# Side-chain swaps in a minibinder for a Clostridium corrinoid adenosyltransferase

The binder covered a mostly helical patch of a corrinoid adenosyltransferase from Clostridium, where aromatic and aliphatic side chains lay among polar and charged ones. Binding was never measured; every structure and outcome here came from computational prediction.

Target sequence: MWKVYTKTGDSGLTSTAKNTRIPKDSILIELQGGIDEINASIGYLRSLIYPKNNFHSIDKELKEIQHTIFLLGSEVSFNLEKTFVNSEHISFLENRIDFMTNISPELNSFIYCSGTTESTYSHVIRTIIRRVERCFVTVLRELNQNTYPHSYMYVNRLSDYFFALGRYINSIDGFLEEPLTI

Starting binder, 69 residues: SPDVAEILQFFPNPVNLSKAFANYYKKKEEKGEITPRERELLEYFLGLLKEYEETGKMVSKEEITRKLQ

This is the structural model for those sequences.
């Protein structure tokens, strides 16, 4: 039986924290669960994209993002005392956001989250990331972190990436996104 | 360029392709980064889109690809 809850090389997740007062169901464990949820949700999006020949490079891009999310999860496993996510990971997202935004129709208002299955699920992933970001802020506060690490900046930027991706996917199919009216 | 190649890869419908290129080059113009050749291409795509709106006719993706060469 492969242990999904094992205390393997990640055993420092619960025992190496400098502050041993953190409860068993600590905010760190919630953050790790959220990071795992982001990875799984991206995996589902990839399964929707994989059959589409013209989306092959987006599938590979999402796989690289999942690898960075693994690095991010490793930082949380070390109570943010080790760094693996760097500015190059963030710049990659920024460059892709800028390109996809430049291709997509200009936005002058809020829009309904609608369109293709892949586009709408990109927005679901975005909302999951935003919840995980709030959890990350709480963790940083509990650890008395005065500055935002690159791993946090990456999570913040990653929600913008999935917004841009959802819009980009819709533009590929010519789906006209509907503005929100009061 | 890698951007042009990606747009060609992902946009099989020539109307959507023309919209994507028009948006792409318009953004370059707004940033002051557009070359004379790229401005020519912007005008080409705007012209295609205007004709499409007026007549429903659009050139093939193959013709667009040749124009980009």
């Amino acid at each position: 039986m492969w242990k999904v809850y094992t205390k393997t090389g990640d055993s420092g997740l619960t025992s190496t924290a400098k502050n041993t007062r953190i409860p068993k169901d600590s905010i760190l464990i919630e953050l790790q669960g959220g990071i795992d949820e982001i990875n799984a949700s991206i995996g589902y999006l990839r399964s929707l994209i994989y059959p589409k020949n013209n989306f092959h490079s987006i599938d590979k891009e999402l796989k690289e993002i999942q690898h960075t999310i693994f690095l991010l999860g490793s930082e949380v496993s070390f109570n943010l005392e080790k760094t693996f996510v760097n500015s190059e990971h963030i710049s990659f997202l920024e460059n892709r956001i800028d390109f996809m935004t430049n291709i997509s129709p200009e936005l002058n208002s809020f829009i309904y989250c609608s369109g293709t299955t892949e586009s709408t699920y990109s927005h679901v992933i975005r909302t999951i990331i935003r919840r995980v970001e709030r959890c990350f802020v709480t963790v940083l506060r509990e650890l008395n972190q005065n500055t935002y690490p690159h791993s946090y900046m990456y999570v913040n930027r990653l929600s913008d990436y999935f917004f841009a991706l959802g819009r980009y996917i819709n533009s590929i199919d010519g789906f006209l996104e509907e503005p929100l009216t009061i | 360029s890698p951007d042009v190649a990606e747009i060609l890869q992902f946009f099989p419908n020539p109307v959507n392709l023309s919209k994507a290129f028009a948006n792409y080059y318009k953004k370059k113009e707004e940033k002051g980064e557009i070359t004379p050749r790229e401005r020519e291409l912007l005008e080409y795509f705007l012209g295609l889109l205007k004709e499409y709106e007026e007549t429903g006719k659009m050139v093939s993706k193959e013709e667009i690809t040749r124009k980009l060469q």

The target's F99, I103, Y168 and I172 supplied much of the nonpolar surface, with N54, S57, R96 and N102 among the polar partners. The binder met them with its first two helices and the intervening loop. Each round altered the current lead, the best design up to that point, and was judged against it.

## Round 1: F11I

The binder's loop residue F11 rested against the target's I103, Y168, S171 and I172. Taken alone, F11I was predicted to bind less tightly than the current lead and was dropped. The variant could not be placed reliably on the target. Isoleucine is hydrophobic too, but its shorter, branched shape probably could not replace the flat ring.

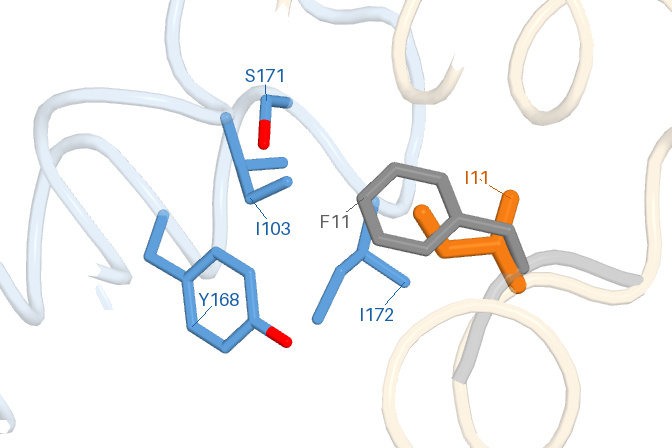
F11I laid onto the earlier pose beside target I103, Y168, S171 and I172, with the old side chain gray, the new one orange and target residues blue. In every panel, a dashed line is a polar contact in that particular model; the text counts only contacts that most of the models share.

## Round 2: D3S/F11Y

D3, in the binder's first helix, touched target F99, while F11 occupied the patch just described. With both swaps introduced, the binder became weaker in the prediction, and neither was kept. Its position on the target was uncertain. Tyrosine's hydroxyl may have been awkward in largely nonpolar surroundings, although D3S could also have been responsible.

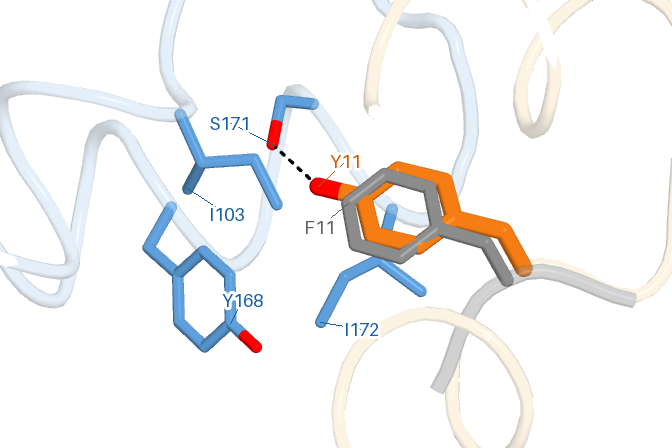
F11Y with target I103, Y168, S171 and I172.

## Round 3: E6Q/N23H

Binder E6 formed a salt bridge with target R96, lay against F99 and hydrogen-bonded to Y168. N23, in the second helix, touched target I103 and hydrogen-bonded to its backbone. The variant was predicted to lower affinity and was set aside. No dependable binding geometry emerged. Glutamine lacks the charge for a salt bridge, and histidine positions its hydrogen-bonding atoms differently from asparagine, so either swap could have hurt.

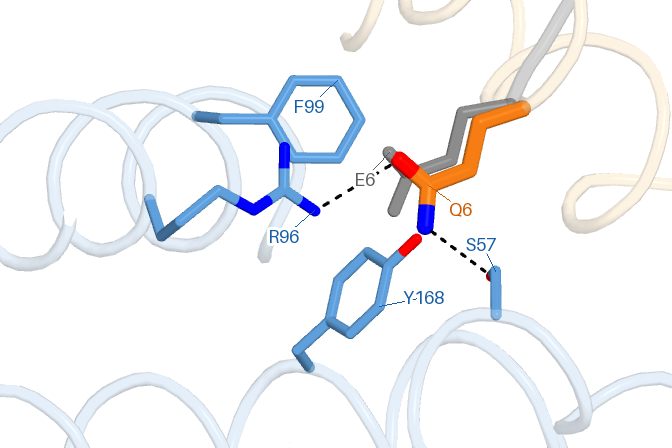
E6Q with target S57, R96, F99 and Y168.

## Round 4: K26R

K26, in the binder's second helix, had no persistent contact with the target. On its own, K26R was expected to bind about as tightly as the current lead, which stayed in place. Arginine found no lasting partner either, consistent with exchanging one positive side chain for another outside the contact area.

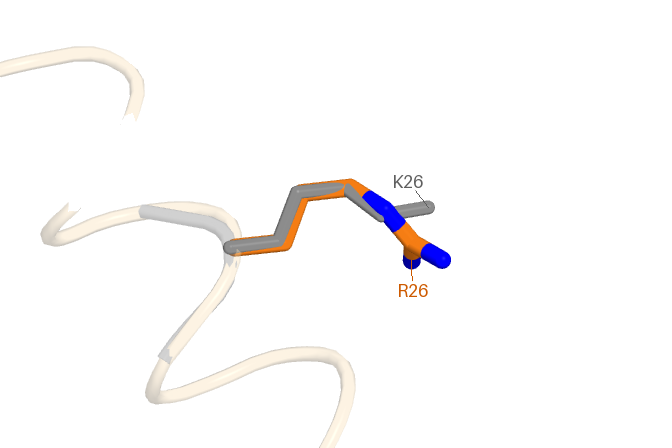
K26R, with no target residue near enough to draw.

## Round 5: K27L

The neighboring binder residue, K27, leaned against target N102. Once leucine replaced it, modelled binding weakened, and lysine was retained. The complex could not be modelled with confidence. A flexible side chain with a charged tip may suit this polar neighbor better than a branched hydrocarbon.

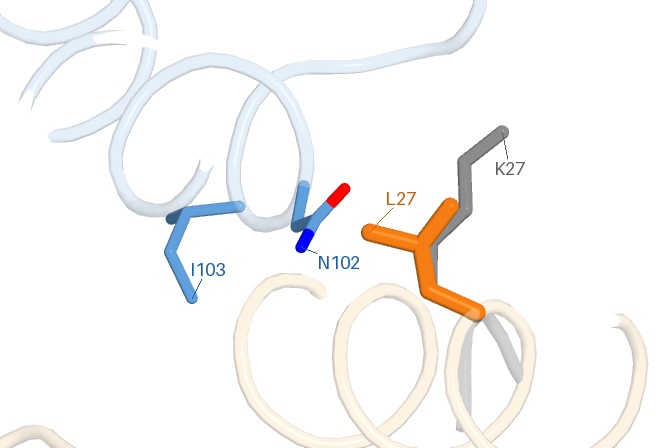
K27L laid onto the earlier pose beside target N102 and I103.

## Round 6: Q9E/K31R

Q9, in the binder's first helix, hydrogen-bonded to target S57, and K31, in the second, grazed N102. The pair was predicted to enhance affinity, and the variant became the current lead. E9 kept the bond to S57, R31 still only brushed N102, and binder F10 gained contact with S57. A carboxylate may accept serine's hydrogen bond more strongly than an amide does, but the two swaps were not tested separately.

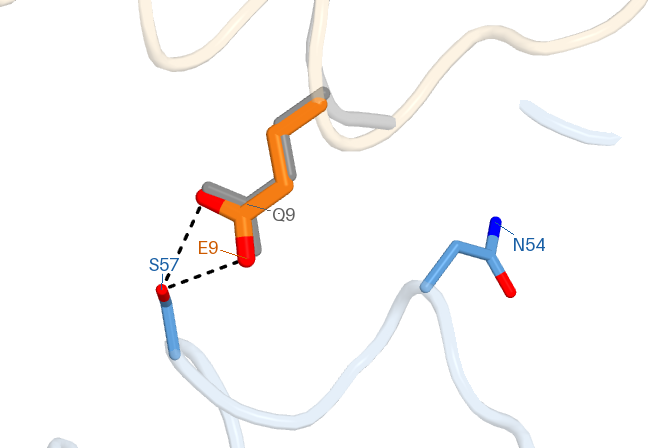
Q9E with target N54 and S57.

## Round 7: E6L/R31H

Binder E6 engaged target R96, F99 and Y168, whereas R31 lay at the fringe near N102. Together, these swaps were expected to bind far less tightly than the current lead and were discarded. No trustworthy placement was found. Leucine could make neither the salt bridge nor the hydrogen bond, a plausible cause, though R31H may have contributed.

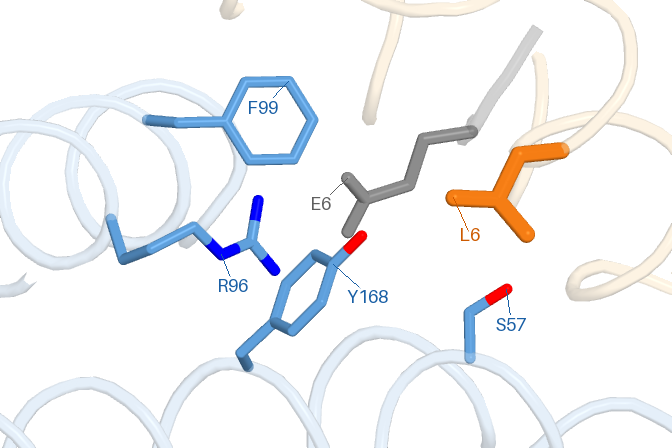
E6L laid onto the earlier pose beside target S57, R96, F99 and Y168.

## Round 8: N16M/N23V

In the current lead's second helix, N16 skimmed target S171, I172, D173 and G174, and N23 bonded to the backbone of I103. With both replaced, the binder became much weaker in the prediction, so the asparagines stayed. How the variant would sit was unresolved. Valine's side chain cannot hydrogen-bond and methionine's does so poorly, which may have left target backbone groups without partners.

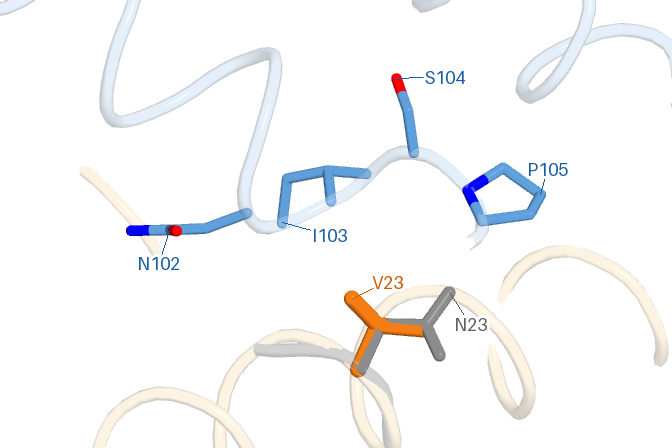
N23V laid onto the earlier pose beside target N102, I103, S104 and P105.

## Round 9: E9Q/Y24R

Binder E9 hydrogen-bonded to target S57, while Y24, in the second helix, covered F99 and I103. This variant was computed to lower affinity and was not carried forward. Q9 made only glancing contact with target N54 and S57, and binder F10 lost touch with S57. R24 kept contact with I103 and formed a backbone-to-backbone hydrogen bond with N102, but no longer reached F99. The new bond apparently did not offset the losses, which could not be assigned to one swap.

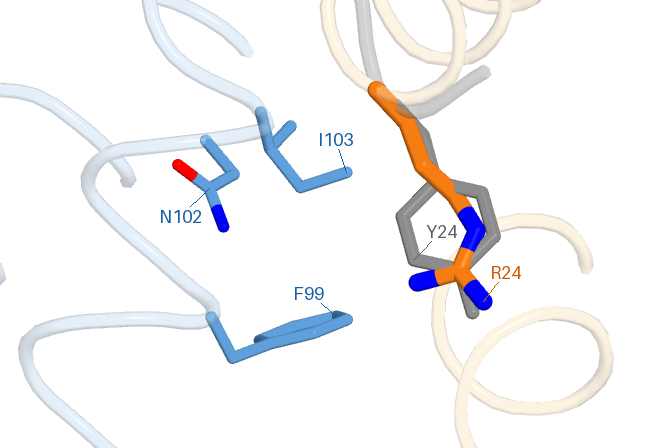
Y24R with target F99, N102 and I103.

## Round 10: E9D/F11G

Binder E9 again held target S57, and F11 lay against I103, Y168, S171 and I172. The double variant was predicted to bind far less tightly than the current lead and was dropped. It had no reliable docked arrangement. Glycine removed the ring entirely and probably loosened the loop, while aspartate shortened the reach toward S57; either could have mattered.

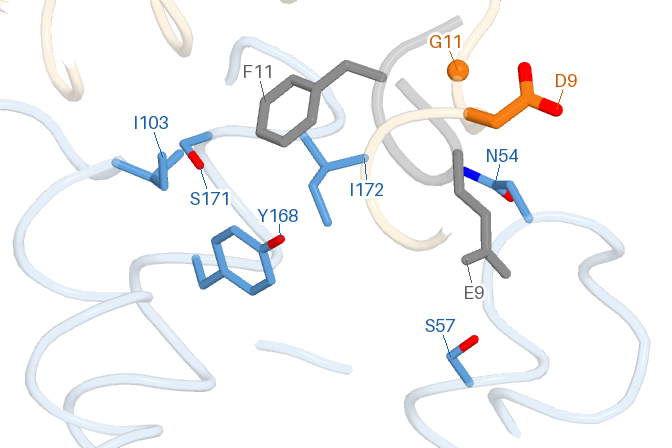
F11G and E9D laid onto the earlier pose beside target N54, S57, I103, Y168, S171 and I172.

## Round 11: F10D

F10, at the end of the binder's first helix, contacted target N54, F55, S57, I58 and I172, with a backbone hydrogen bond to N54. Once aspartate was introduced, the binder became much tighter in the prediction, and this variant took over as the current lead.

D10 preserved the backbone bond, hydrogen-bonded to target S57 and Y168, and rested against Y168. Binder P12 gained contact with N54. Meanwhile, binder E6 lost its bond to Y168 and sat near the target's like-charged E61. The likely explanation was that a short carboxylate satisfied the serine and tyrosine hydroxyls, which phenylalanine could not do. A position with hydrophobic neighbors can still favor a well-placed polar group.

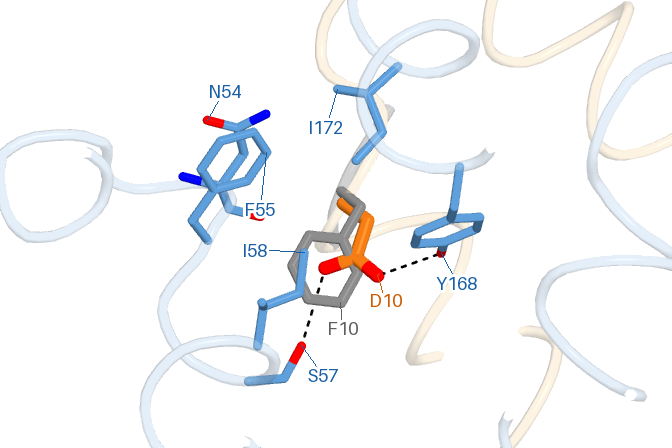
F10D with target N54, F55, S57, I58, Y168 and I172.

## Round 12: E6K/F11M

Binder E6 now paired with target R96, touched F99 and lay close to E61; F11 retained its usual neighbors. The variant was predicted to lower affinity sharply and was rejected. K6 kept contact with F99 and hydrogen-bonded to S57, but put positive charge beside R96. M11 reached target Y168, S171 and I172 but not I103. Charge repulsion and thinner packing were both plausible causes.

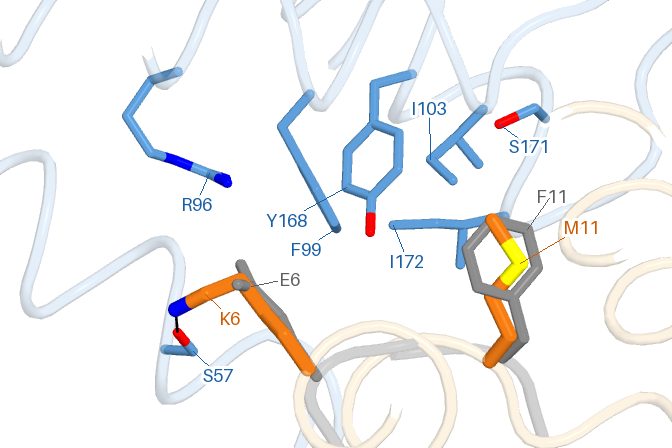
F11M and E6K with target S57, R96, F99, I103, Y168, S171 and I172.

## Round 13: E29K

E29, in the binder's second helix, had no lasting target contact. Taken alone, E29K was expected to bind more tightly, and it became the current lead. Lysine made no stable contact either, so the contacts did not explain the gain. Longer-range electrostatics was one possibility.

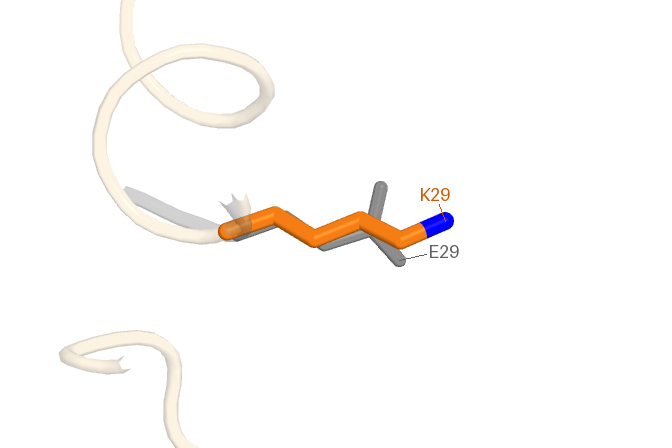
E29K, with no target residue near enough to draw.

## Round 14: S18A/K26R

Neither S18 nor K26, both in the binder's second helix, consistently touched the target. With the two swaps introduced, modelled binding tightened, and both entered the current lead. A18 remained out of contact, while R26 formed a salt bridge with target E106. That bridge may have helped, as may alanine's preference for helices. K26R had made little predicted difference on the starting design, so it could not be given sole credit.

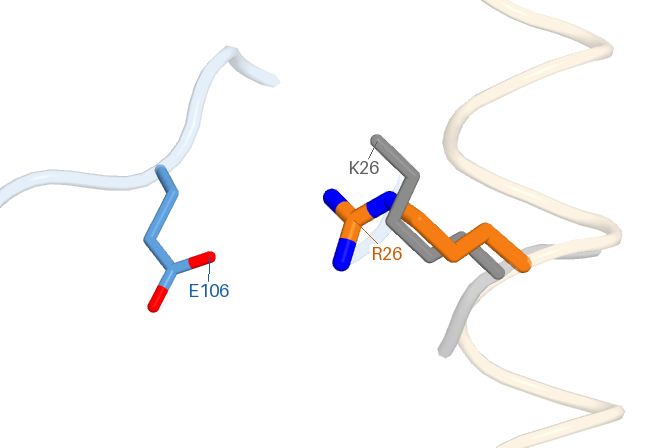
K26R with target E106.

## Round 15: P12Y

P12, in the binder's loop, rested against target N54. P12Y was predicted to lower affinity greatly, and proline stayed. The variant's placement was too uncertain to interpret. Proline's rigidity may have held the neighboring D10 and F11 in position, or tyrosine may have been too bulky.

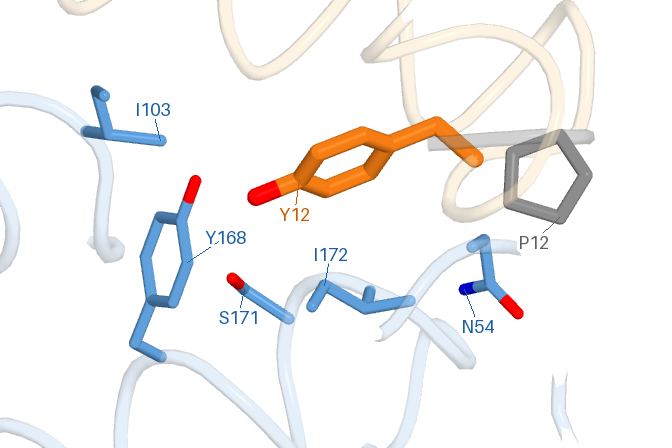
P12Y laid onto the earlier pose beside target N54, I103, Y168, S171 and I172.

## The resulting design

The best design came from round 14 and carried Q9E/F10D/S18A/K26R/E29K/K31R. It was predicted to bind far better than the start, with a confidently modelled interface.

Final binder: SPDVAEILEDFPNPVNLAKAFANYYRKKKERGEITPRERELLEYFLGLLKEYEETGKMVSKEEITRKLQ

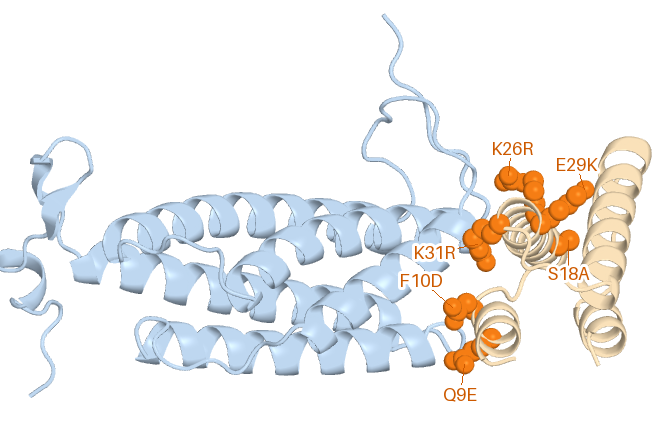
The final complex, with the target pale blue, the binder pale orange and side chains that differ from the start shown as orange spheres.

## What this target wants from a binder

The predictions favored phenylalanine at binder position 11, against target I103, Y168, S171 and I172, with proline beside it at 12. Binder D3 and I7 covered target F99, and I7 and Y24 covered I103.

Around this packing, they favored acidic binder side chains: E6 for target R96, E9 for S57 and especially D10 for Y168. Along the second helix, the favored design used N16 and N23 to bond to the target backbone at I172 and I103, K27 to meet N102, and R26 to pair with E106. Lysine was preferred to glutamate at binder position 29, without a direct contact to explain it.

The predictions argued against replacing binder F11, putting tyrosine at 12, or putting leucine at 27. They also disfavored variants that removed or reversed the charge of E6 or replaced N16, N23 or Y24, although that evidence came only from paired swaps.